# Antibody Fv designs against a DUF2849 domain-containing protein

Target, from Gammaproteobacteria: MKKLLVIRNQNNHYLGRHGEWLDGSHVSALFRTEHRDAALNELFETNIRDFDLRGEILECEIDKHGYPVVELINPIAAVPDAMPATERAGGEALADDNTAT

Starting Fv: VH: DVQLQESGPSLVKPSQTLSLTCSVTGDPLLAPHLSWIRKFPGNRLEYMGYVNLIGGTGYNPSLKSRISITRDTSKNQYYLDLNSVTTEDTATYYCANDFGEYWGQGTLVTVSA VL: DIVLTQSPATLSVTPGNSVSLSCRASQSISNNLHWYQQKSHESPRLLIKYANTLVSGIPSRFSGSGSGTDFTLSINSVETEDFGMYFCQQPNSKISTFGGGTKLEIK

Modelled complex:
């Protein structure tokens, strides 16, 4: 069985495709890779941007749509607006194309 | 799988520096960061601090002036240095990943004149 | 600092009976509470993470509940291998703290 690698932080939130921390309720938004060296490199680069990060790389099963199967451990309260967890002034989202893949 | 093992002296004199090593073997993806925890004779646990993948640290404020946690990625080793020890630093010292899933066996360090 | 207060300090039980161990936080910590078991001469063993999530490989007789400031570890039908120390931990993103522990011993 092929496995995907995702990155989880000390708060049981998962790294998003655009560098945000997500609870995993929208699995299509998560960073994922099949390659261990790519996952380790991404954890390293994320740690540079988040100095206090204590992150880990997790192997996940793949669902029937090709997305990672992850545990929803620490939910984030939904923002009622269309804005995602990462936001910036003057826009819908910070460099984030918030569409499902 | 990953395995953690503490090593270092079992006896240290007051005012000296306590230096311990945590050796990590197995899958490096399972322990990208590491924490030190100690257990005092009364079964009280104390989180001492961590070092992450890029060498960033966080220390317990009660220890901040005396503690240093470092890593050597080429050796897969992590180090605890605790300066100016007293008998109150007598404890069993553990290294662990911060998610609490992997712990070393612990090493008893006695601080005695 | 977040103080975790565990009670009782010692709990005596006959194998086969069920018990509950308490951990109370000095301020709300949401669900950020872990439970560990530590037997004599062994390292701590993670049982429950985030108040109620059972760790893979831990027997289902262990369960956790609570949120905010009041948390409970329950052991249904205690077995002889369950005797030892139990600790709660709040895994703060910067500095974690532990409760004082509850000793579970045979009655």

The site spans a helical face of the target (R36, L40, L43, F44, N47, I48), the loop from F51 to G55, strand residues E56 and I57, and a patch around Q10 and I73. Heavy and light chains are each numbered sequentially. All structures are modeled, and every statement about binding is a computed prediction, not a measurement.

## CDR-H2 and the edges of the site

Design 1, heavy D27S/N52Y with light N31H, is predicted to impair binding severely relative to the starting Fv. Heavy D27 originally forms a salt bridge with target R36, heavy N52 hydrogen-bonds to the backbone of target F51 and L53, and light N31 only grazes the target. No reliable complex emerges, leaving the cause unresolved.

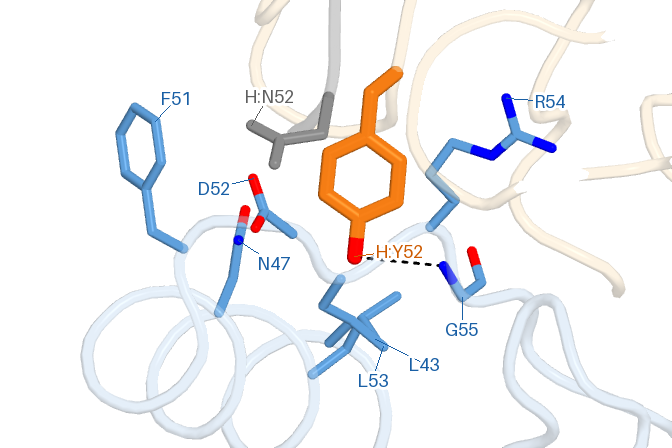
Heavy N52Y near target F51 and L53, with the old side chain gray, the new one orange and target residues blue. The close-ups each come from a single predicted structure, whose polar contacts are dashed; a bond that most other predictions lack is treated as absent in the text.

Design 2, heavy Y50R with light Y50S, is predicted to be neutral. Heavy R50 still lies against target R54, despite their like charges. Light S50 trades the tyrosine's contacts with target Q10, N12 and I73 for a hydrogen bond to N12. Neither mutation is kept.

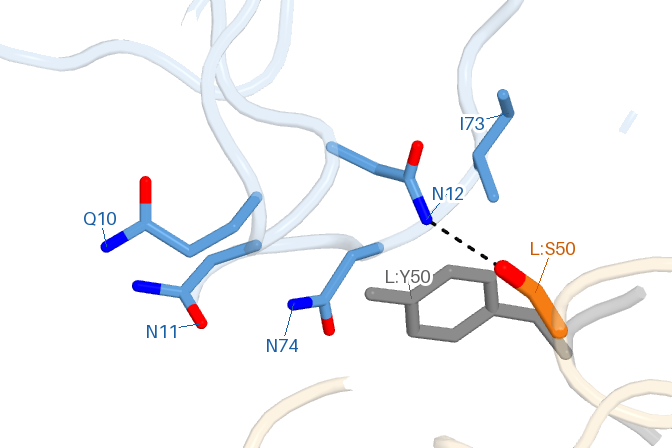
Light Y50S beside target Q10, N12 and I73.

Heavy L29I/I54D, design 3, is a large predicted loss. In the starting Fv, heavy L29 rests on target R36 and L40, and heavy I54 on target F44, N47, I48 and F51. The mutant has no dependable pose, but a carboxylate plausibly suits that mostly hydrophobic patch poorly.

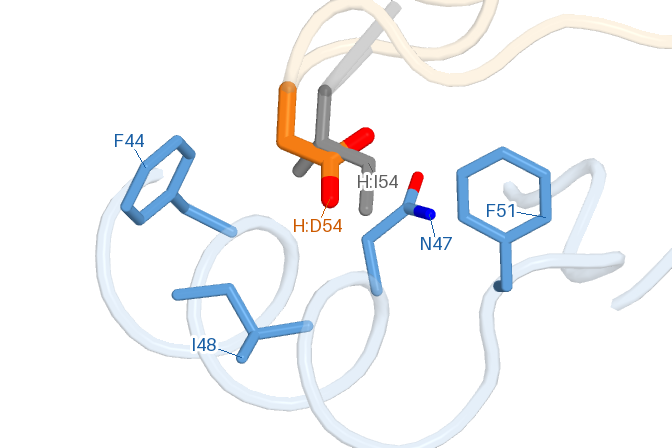
Heavy I54D among target F44, N47, I48 and F51.

## The helical face and neighboring loops

Design 4, heavy P32L with light N32F, is expected to enhance affinity. Heavy L32 reaches target L40 and I57, whereas proline touched L43. Light F32 meets target N11 and N74, where asparagine had no steady contact. Either larger nonpolar side chain could help by burying more surface. This becomes the best design so far, the basis for further mutations and comparisons.

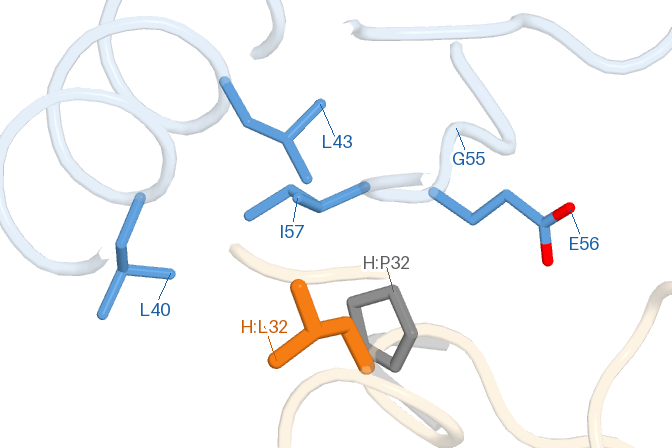
Heavy P32L near target L40, L43 and I57.

Heavy Y50W/N52R in design 5 is predicted to be strongly deleterious. No trustworthy pose is obtained. Both side chains grow and may crowd the target loop, and arginine brings positive charge near target R54.

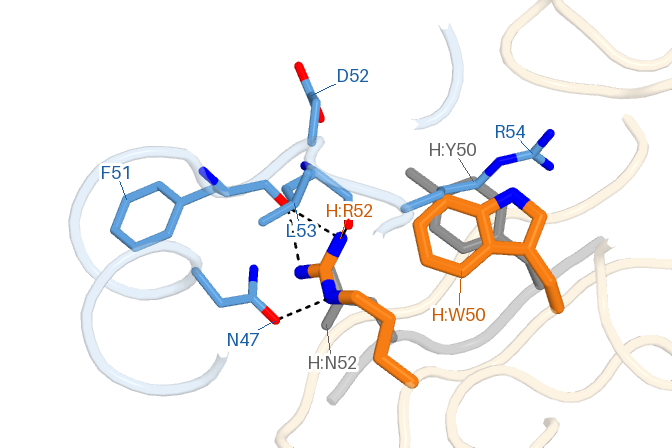
Heavy Y50W/N52R facing target F51, L53 and R54.

Design 6, heavy Y50V/L53N, is expected to reduce affinity sharply. Heavy V50 retains contact with target R54. Heavy N53, however, only skims target L40, L43 and F44, against which leucine packed, and heavy I54 loses target I48. A polar amide on this hydrophobic face is the likelier cause.

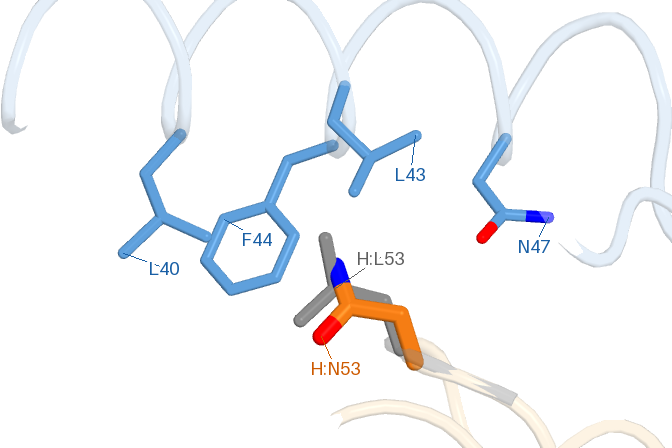
Heavy L53N against target L40, L43, F44 and N47.

For design 7, heavy I54Y with light T53A, the prediction is a loss. Heavy Y54 covers the same target residues as isoleucine and adds a backbone hydrogen bond to N47, while light A53 gives up a marginal contact with target E71. These contacts do not explain the decline.

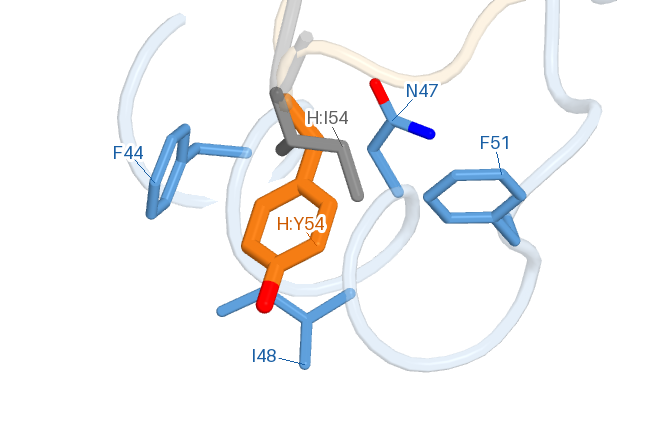
Heavy I54Y at target F44, N47, I48 and F51, with the old binder laid onto the new pose.

## Around the target's F51–G55 loop

Design 8 pairs heavy F99Y with light K94W and is predicted to be harmless. Heavy Y99 keeps target E56 but loses N9, Q10, R54 and G55, and light W94 forfeits the salt bridge to target D52. Relief of repulsion between heavy E101 and target E56 may compensate. The pair is not retained.

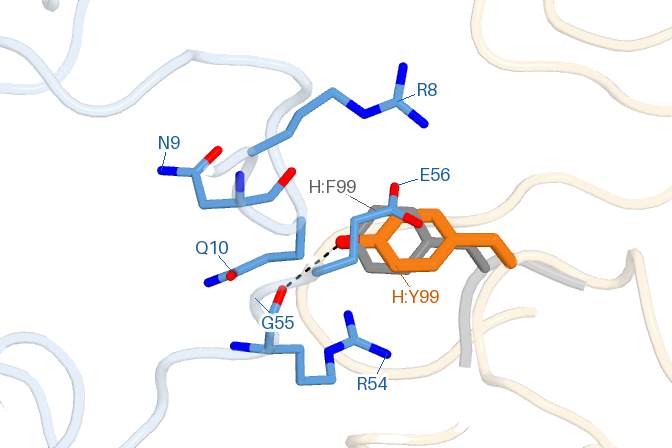
Heavy F99Y near target N9, Q10, R54 and E56.

Heavy Y50G/N52D, design 9, is predicted to be harmful. Glycine removes most of the packing on target R54. Aspartate resembles asparagine in shape but lacks its donor group, which may explain why the hydrogen bonds to the target F51 and L53 backbone disappear.

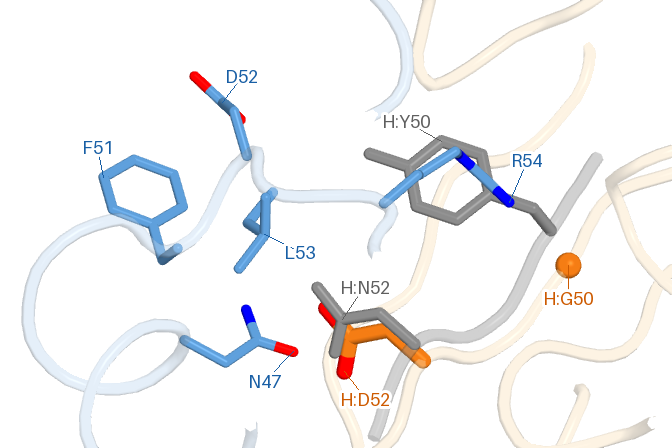
Heavy Y50G/N52D beside target F51, L53 and R54.

With heavy D27N/N52L, design 10 shows a large predicted loss and no credible pose. Heavy N27 lacks the charge to pair with target R36, and the leucine side chain at heavy 52 cannot hydrogen-bond to the loop. Either could matter.

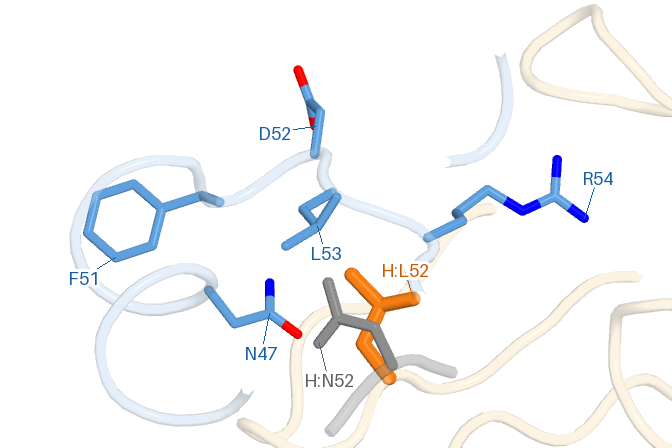
Heavy N52L near target N47, F51 and L53.

Design 11, heavy N52Y with light F32Q/K49R, is predicted to impair binding greatly. Before mutation, light F32 lies on target N11 and N74, and light K49 pairs with target E71 close to R8. The new complex cannot be placed confidently. Heavy N52Y, shared with design 1, is suspect but never tested alone.

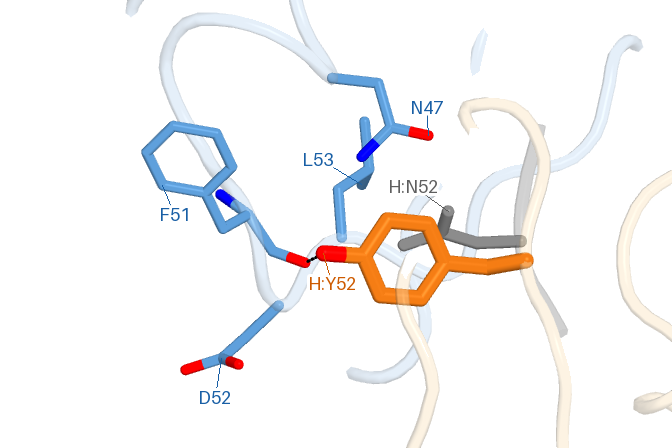
Heavy N52Y alongside target F51, D52 and L53.

## The E56 strand and adjoining helix

Design 12, heavy H33V/D98E, is expected to enhance affinity substantially. Heavy V33 exchanges histidine's hydrogen bond to the target G55 backbone for packing on target E56 and a bond to it through its own backbone. Heavy E98 preserves the salt bridge to target R54 and now packs on R54 and E56. The smaller valine and longer acid may together fit the strand more closely. It is now the best design so far.

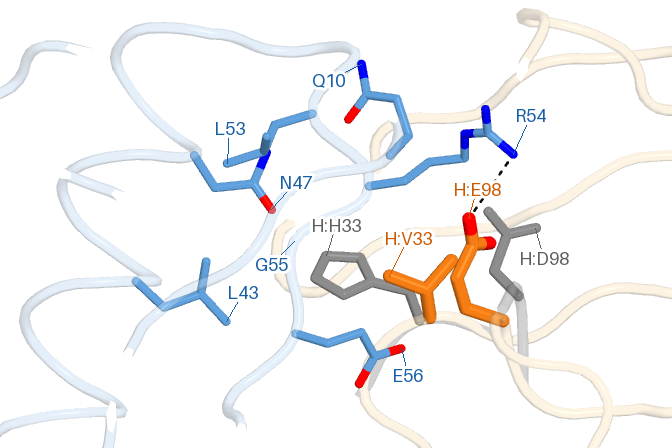
Heavy H33V/D98E around target R54, G55 and E56.

Heavy N52I/L53I in design 13 is predicted to be markedly deleterious. The pose shifts, and heavy I52 only brushes the loop that asparagine hydrogen-bonded. Heavy I53 holds target L43 and F44 but exchanges L40 for N47. The missing hydrogen bonds seem the likelier problem.

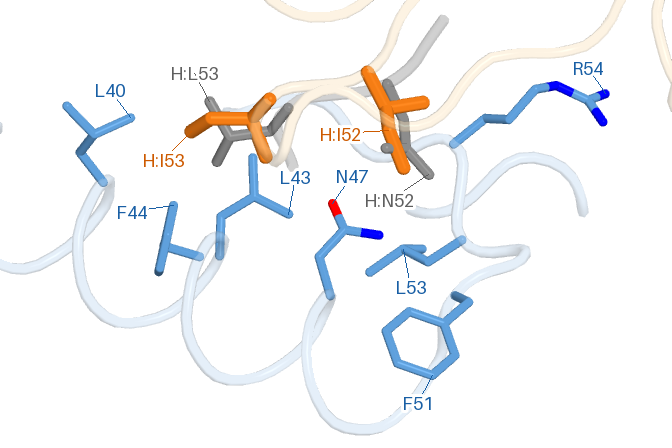
Heavy N52I/L53I near target L43, F44, F51 and L53.

Design 14, heavy L53V/G58A, leaves predicted affinity about unchanged. Heavy V53 packs on target L43 and N47, releasing L40 and F44, while heavy 58 stays off the target. Light K94 regains its salt bridge to target D52. A smaller hydrophobic residue appears tolerable at heavy 53, but the mutations are not adopted.

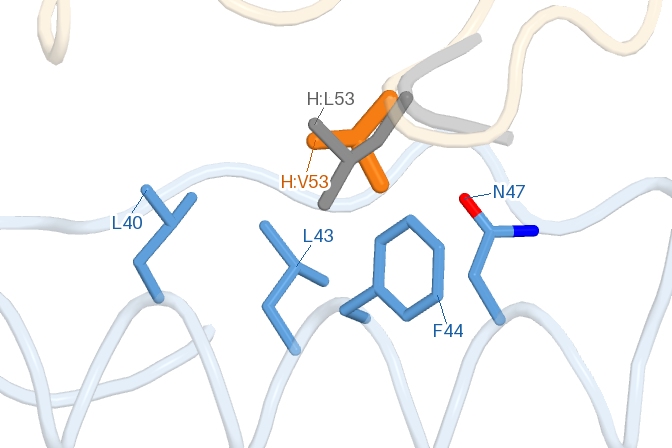
Heavy L53V facing target L40, L43, F44 and N47.

Design 15, heavy L32P/T57S with light N92Y, is expected to reduce affinity. The restored proline moves from target L40 and I57 to L43 and E56, and neighboring heavy V33 loses its hold on E56. Light Y92 drops the hydrogen bonds to target N11 and R54, and heavy S57 loses a faint loop contact. Proline's rigid backbone may disturb the fit to the strand.

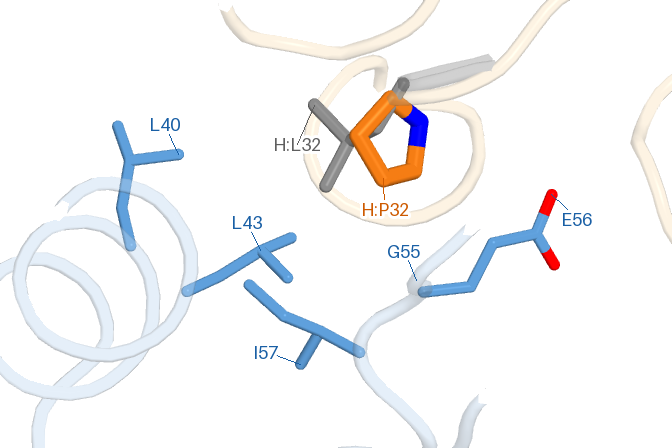
Heavy L32P near target L40, L43, E56 and I57.

Design 16, heavy P28A/L32Q with light N92K, yields a predicted gain. Heavy Q32 leaves target L40 and I57 for L43 and hydrogen-bonds to E56 through its own backbone. Heavy N97 also bonds to target E56, and heavy L30 picks up target I57. Heavy 28 makes no steady contact before or after, and light K92 loses the bonds to target N11 and R54. Closer engagement of the strand may outweigh that loss, and all three mutations are kept.

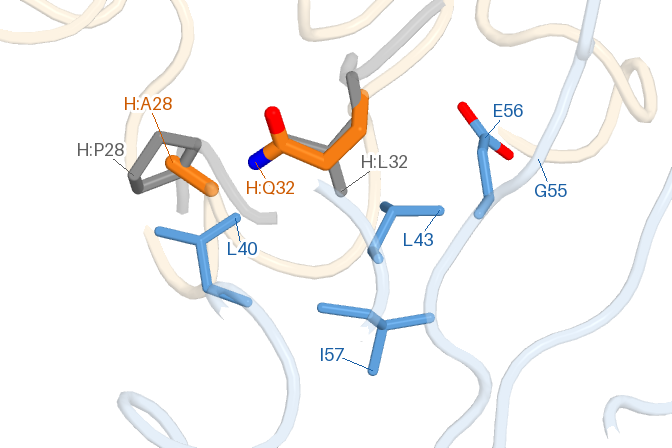
Heavy P28A/L32Q near target L43, E56 and I57.

## The whole interface

Design 16 is the best overall, with a confidently modeled interface and a large predicted gain over the start. It carries heavy P28A/P32Q/H33V/D98E and light N32F/N92K.

Final Fv: VH: DVQLQESGPSLVKPSQTLSLTCSVTGDALLAQVLSWIRKFPGNRLEYMGYVNLIGGTGYNPSLKSRISITRDTSKNQYYLDLNSVTTEDTATYYCANEFGEYWGQGTLVTVSA VL: DIVLTQSPATLSVTPGNSVSLSCRASQSISNFLHWYQQKSHESPRLLIKYANTLVSGIPSRFSGSGSGTDFTLSINSVETEDFGMYFCQQPKSKISTFGGGTKLEIK

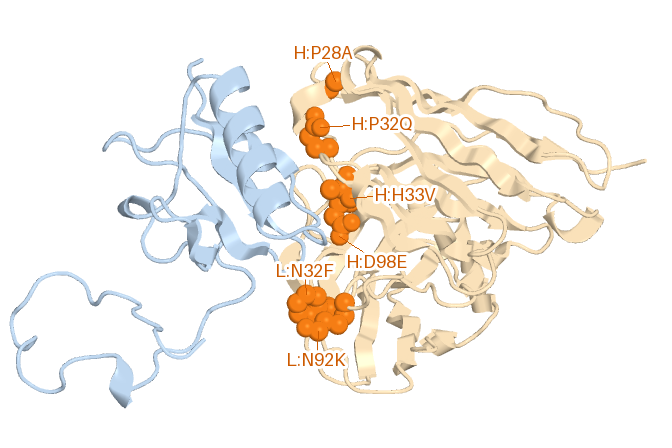
The final complex, with the target pale blue, the binder pale orange and side chains that differ from the start as orange spheres.

Because mutations always come in groups, preferences at single positions are inferences. The predictions favor aliphatic side chains on the target's helical face: leucine or valine at heavy 53 and isoleucine at heavy 54. They favor asparagine at heavy 52, bonding to the backbone of target F51 and L53; every design replacing it is a predicted loss.

Around target R54 and E56, the favored combination is heavy V33 and E98, with Q32 adding a backbone hydrogen bond and a sizable side chain at heavy 50 covering R54. At the edges, the favored designs keep heavy D27 paired with target R36 and light F32 against target N11, while light Y50, light K94 and heavy F99 appear more forgiving.

The models argue against polar or charged side chains at heavy 53 and 54, tyrosine at heavy 54, proline at heavy 32, and any replacement at heavy 52 that gives up its hydrogen bonds to the loop.